The target was a bacterial inosine-5'-monophosphate dehydrogenase, or possibly one domain of it. The site lay mostly on loops rich in acidic and basic side chains, with some strand and helix residues.

Target sequence: MHVSEIMTRDVHLVTPNDSIRDVARQMAENDIGFLPVEDHDRLVGMVTDRDIVVRGVADGLDPQAKVRDVMTTDVKYCFEDEEVDDVARNMGDIQVRRLPVVNRDKRLVGIVSLADAAREQPAAAGTGLKGVTMPGGEHNQSERH

Starting antibody Fv: VH: QVQLQESGPGLVKPSETLSLTCTVSGFPVNFYDWHWVRQAPGKGLEWLGVINFKRRTYYNTPFTSRLTISVDTSKNQFSLKLSSVTAADTAVYYCARLAEDDNTHWGQGTLVTVSS VL: EIVLTQSPDFQSVTPKEKVTITCRASQSVGSHLHWYQQKPDQSPKLLIKHASKLVSGIPSRFSGSGSGTDFTLTINSLEAEDAATYYCQQTLLLPPTFGQGTKLEIK

HC and LC mark the antibody's heavy and light chains, each numbered sequentially. All structures and binding effects described here were predicted by computer, and none was measured experimentally.

The first round made HC D101R in CDR-H3, where the aspartate had no lasting contact with the target. The variant was a poorer predicted binder, so the start remained the baseline. It could not be placed reliably on the target, leaving the cause unclear.

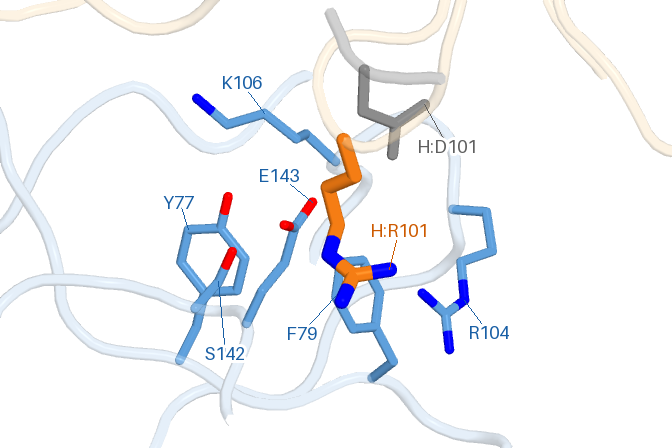
HC D101R overlaid on the baseline pose, with the old side chain gray, the new one orange and target residues, including Arg104, Lys106 and Glu143, blue. Only one of the repeated predictions is pictured each time, with dashes for its possible hydrogen bonds; some don't hold up in repeat predictions, and the text doesn't count them.

HC N52R replaced a CDR-H2 asparagine that hydrogen-bonded to target Asp41. The change was expected to hurt and was dropped. No dependable pose emerged, but arginine may have been too long for this spot, despite its complementary charge.

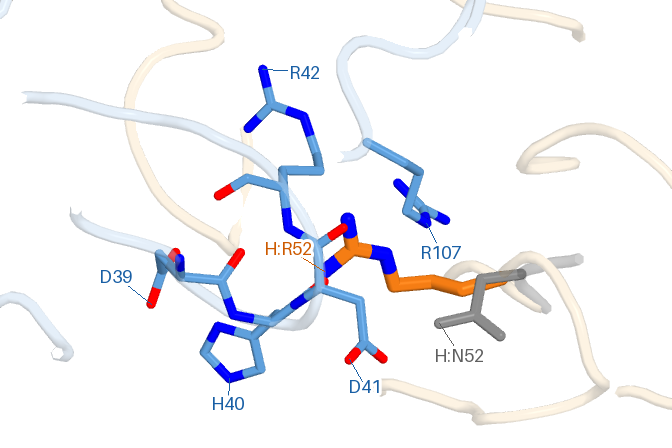
HC N52R overlaid on the baseline pose near target Asp41, Arg42 and Arg107.

Next came LC Q27Y, at a CDR-L1 glutamine that grazed target Arg68. This better predicted binder became the baseline. The tyrosine only brushed target Arg68 and Asp69, while LC His32 gained packing on target Thr73 and HC Asp33 lost its packing on target Asp105. The larger ring may have helped seat the light chain.

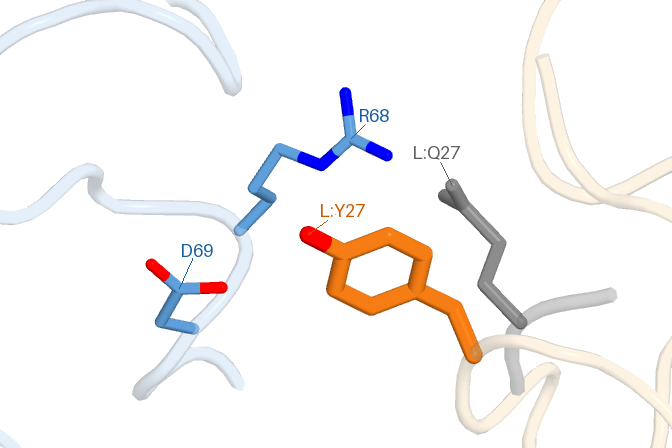
LC Q27Y beside target Arg68 and Asp69.

LC L94T altered a CDR-L3 leucine that rested against target His40 and hydrogen-bonded through its backbone to target Asp39. Predicted binding was about the same, and the baseline stood. Threonine preserved both contacts, which may explain the tolerance, although LC Leu93 lost touch with target Val44.

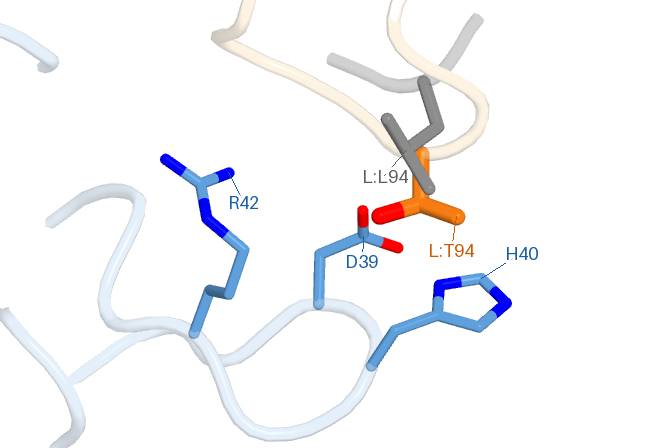
LC L94T with target Asp39, His40 and Arg42.

The next round combined HC R56N + LC T91W. The CDR-H2 arginine had formed a salt bridge with target Asp41, and the CDR-L3 threonine a backbone hydrogen bond to target Arg42. The pair was expected to help and was carried forward. HC Asn56 hydrogen-bonded to target Asp41, while LC Trp91 kept the backbone bond and also lay against target Arg42. Aromatic rings pair well with arginine, making this a plausible source of the gain, but neither change was tested alone.

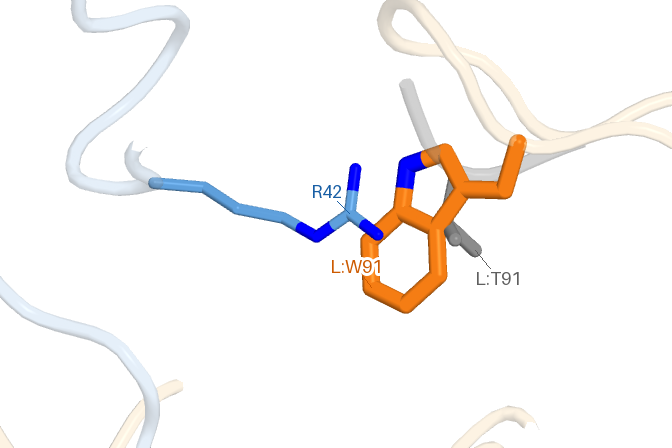
LC T91W next to target Arg42.

HC F53I + LC Y27W + LC L94D followed. In this baseline, HC Phe53 of CDR-H2 leaned on target Asp105 and Arg107. LC Tyr27 now lay against target Arg68, hydrogen-bonding to its backbone and to target Asp69, and LC Leu94 still met target Asp39 and His40. The result was a poorer predicted binder and was set aside. In a shifted pose, the isoleucine reached only target Arg107, and the tryptophan kept the tyrosine's packing without its hydrogen bonds. The aspartate gained a hydrogen bond to target His40 but sat close to target Asp39. Lost bonds and charge repulsion could both have contributed.

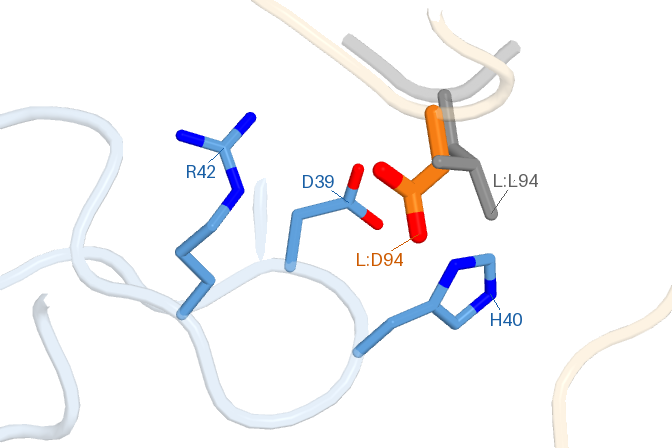
LC L94D among target Asp39, His40 and Arg42.

HC Y58Q + HC N103W + LC L94K spanned three loops. HC Tyr58 in CDR-H2 had touched target His40 and hydrogen-bonded to target Asp41, HC Asn103 in CDR-H3 had skimmed target Glu143 and His145, and LC Leu94 had met target Asp39 and His40. Together the changes were expected to hurt greatly, and none was kept. Without a trustworthy pose, loss of the tyrosine's contacts was only one possible cause.

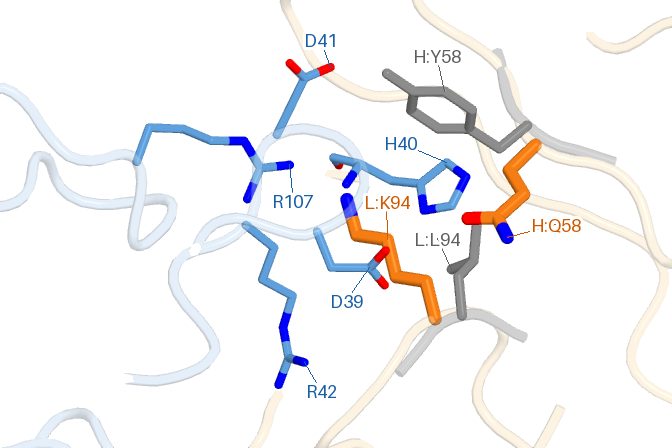
LC L94K + HC Y58Q overlaid on the baseline pose near target Asp39, His40 and Asp41.

In HC D33Y + LC K49T, neither the CDR-H1 aspartate nor the framework lysine had a persistent target contact in the current baseline. Predicted binding hardly moved, so the pair was not adopted. The pose shifted, with the tyrosine lying against target Arg42 and hydrogen-bonding to the backbone of target His40 and Asp41, while the threonine remained unengaged. The contacts did not explain the lack of gain.

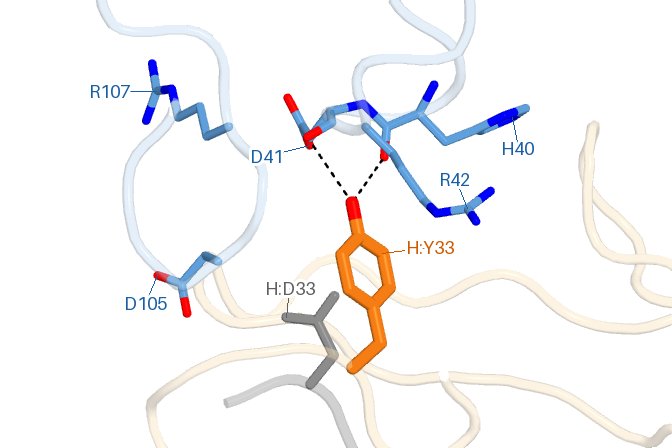
HC D33Y with target His40, Asp41 and Arg42.

HC D101Q + LC L93V removed a negative charge near target Glu143 and shortened a CDR-L3 leucine that sat against target Pro16 and Asp39. A far poorer predicted binder resulted, and the baseline stayed. No reliable pose was found. Lost leucine packing may have mattered, or HC Asp101 may have supported its loop's shape, which would also fit the first round.

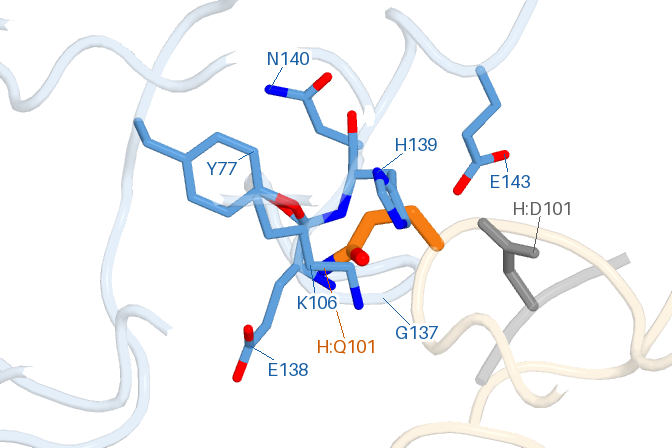
HC D101Q overlaid on the baseline pose near target Tyr77, Lys106 and Glu143.

HC N56G + LC L94R exchanged the asparagine bonded to target Asp41 and the leucine beside target Asp39 and His40. This combination was expected to hurt severely and was discarded. Its placement was uncertain, though glycine would forfeit the side-chain bond and arginine might crowd the target loop.

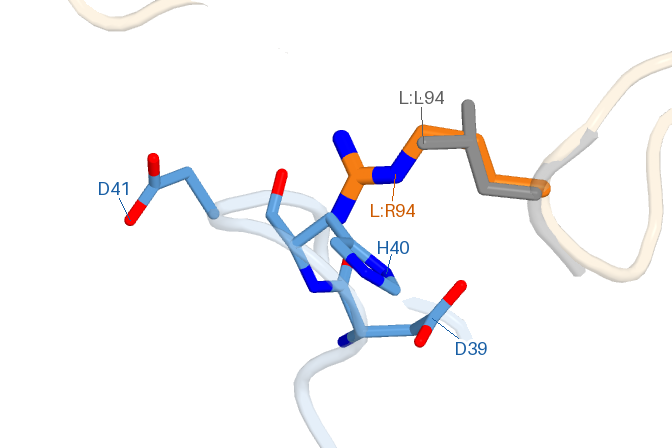
LC L94R overlaid on the baseline pose near target Asp39, His40 and Asp41.

HC F53S + HC N56R + LC L94T replaced the phenylalanine on target Asp105 and Arg107, the asparagine at target Asp41, and the leucine at target Asp39 and His40. It was a far better predicted binder and took over as the baseline. The serine hydrogen-bonded to target Arg107, the restored arginine packed against target Asp41 and formed a salt bridge with it, and the threonine kept the leucine's contacts. As the pose shifted, HC Tyr32 met target Arg104 and HC Asp33 returned to target Asp105, although HC Lys54 lost a salt bridge to target Asp41 and LC Leu92 a backbone bond to target Arg42. More polar side chains probably suited these charged loops, but the round did not separate their effects.

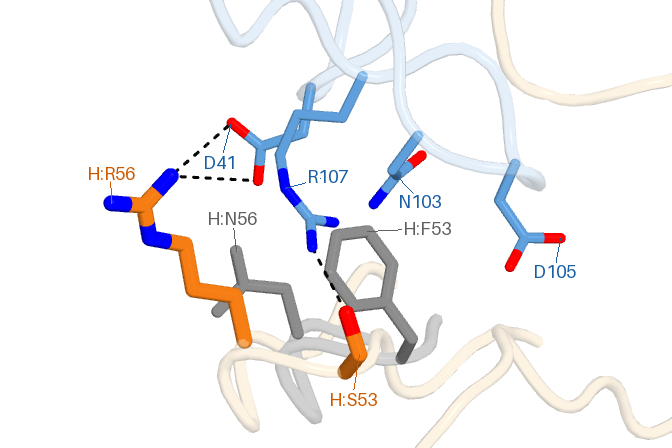
HC F53S + HC N56R with target Asp41, Asp105 and Arg107.

LC T94L then put leucine back in place of the threonine contacting target Asp39 and His40. The reversal was expected to hurt, so threonine stayed. Leucine made the same contacts, and others appeared elsewhere, which left the decline unexplained. Since the earlier swap had been neutral, threonine's advantage seemed to depend on the surrounding changes.

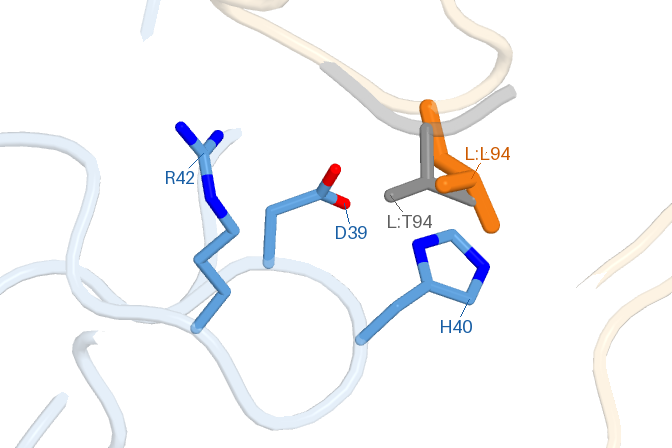
LC T94L beside target Asp39, His40 and Arg42.

HC Y32H changed the CDR-H1 tyrosine resting on target Arg104. The variant, a poorer predicted binder, was not retained. Histidine instead touched and hydrogen-bonded to target Asp105, and HC Arg97 lost its bond to the backbone of target Arg104. Releasing that target residue may have cost more than new salt bridges elsewhere returned.

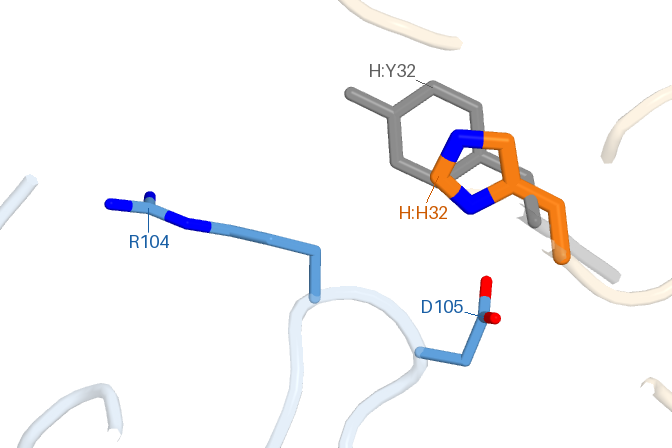
HC Y32H with target Arg104 and Asp105.

HC D33L replaced an aspartate that packed against target Asp105 and made a backbone hydrogen bond to it, despite their like charges. The change was expected to hurt and was left out. Leucine kept the packing but not the bond, HC Ser53 switched from target Arg107 to Asp105, and HC Arg97 again released target Arg104. Disturbing this network apparently outweighed any relief from repulsion.

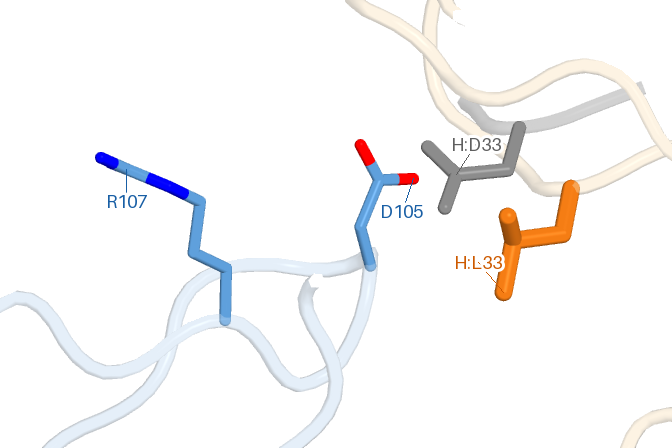
HC D33L near target Asp105 and Arg107.

HC S53G + LC L92Y + LC L93V altered the serine bonded to target Arg107, the CDR-L3 leucine on target Thr73, and its neighbor on target Pro16 and Asp39. This was a much poorer predicted binder, and the baseline held. No credible pose was available to show why. LC L93V had appeared in another large decline, which cast suspicion on it without isolating it.

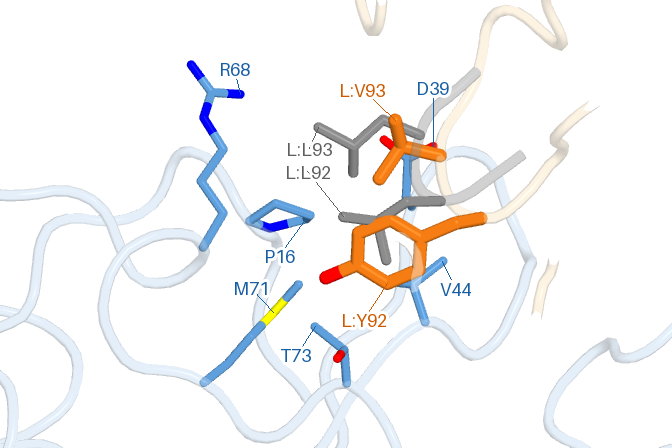
LC L92Y + LC L93V overlaid on the baseline pose near target Pro16, Asp39 and Thr73.

The best design overall carried HC F53S + LC Q27Y + LC T91W + LC L94T, with HC Arg56 as at the start. It was a far better predicted binder than the starting antibody, and its interface was modelled with confidence.

Final sequences: VH: QVQLQESGPGLVKPSETLSLTCTVSGFPVNFYDWHWVRQAPGKGLEWLGVINSKRRTYYNTPFTSRLTISVDTSKNQFSLKLSSVTAADTAVYYCARLAEDDNTHWGQGTLVTVSS VL: EIVLTQSPDFQSVTPKEKVTITCRASYSVGSHLHWYQQKPDQSPKLLIKHASKLVSGIPSRFSGSGSGTDFTLTINSLEAEDAATYYCQQWLLTPPTFGQGTKLEIK

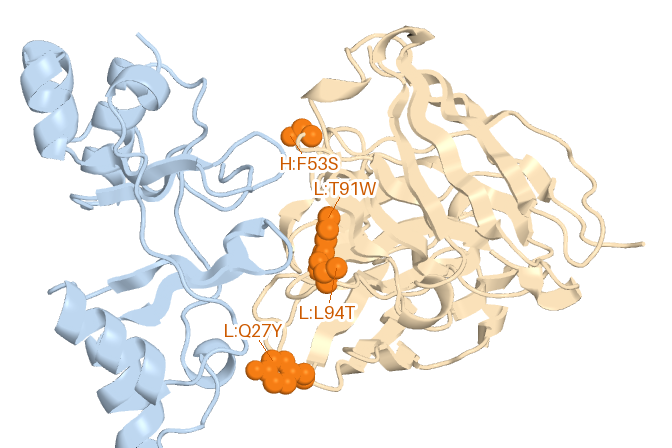
The final complex, with the target pale blue, the antibody pale orange and side chains differing from the start as orange spheres.

The predictions favored a largely polar grip on the target's charged loops. HC Asn52, Arg56 and Tyr58 offered hydrogen bonds and a positive charge to target Asp41. HC Arg97 paired with target Asp105, and HC Glu100 with target Arg42 and Lys106, though neither was varied. Along the target loop from Arg104 to Arg107, the preferred set was aromatic HC Tyr32, short acidic HC Asp33 and small polar HC Ser53.

On the light chain, they favored a ring able to hydrogen-bond at LC Tyr27 for target Arg68 and Asp69, a broad aromatic face at LC Trp91 for target Arg42, aliphatic packing from LC Leu92 and Leu93, and compact, neutral LC Thr94 beside target His40. Support for HC Ser53 and LC Trp91 came only from combined changes.

The predictions argued against arginine in place of HC Asn52 or Asp101, histidine for HC Tyr32 and leucine for HC Asp33. On the weaker evidence of combinations, they also disfavored a charge at LC position 94, valine at LC position 93 and glycine at HC positions 53 and 56.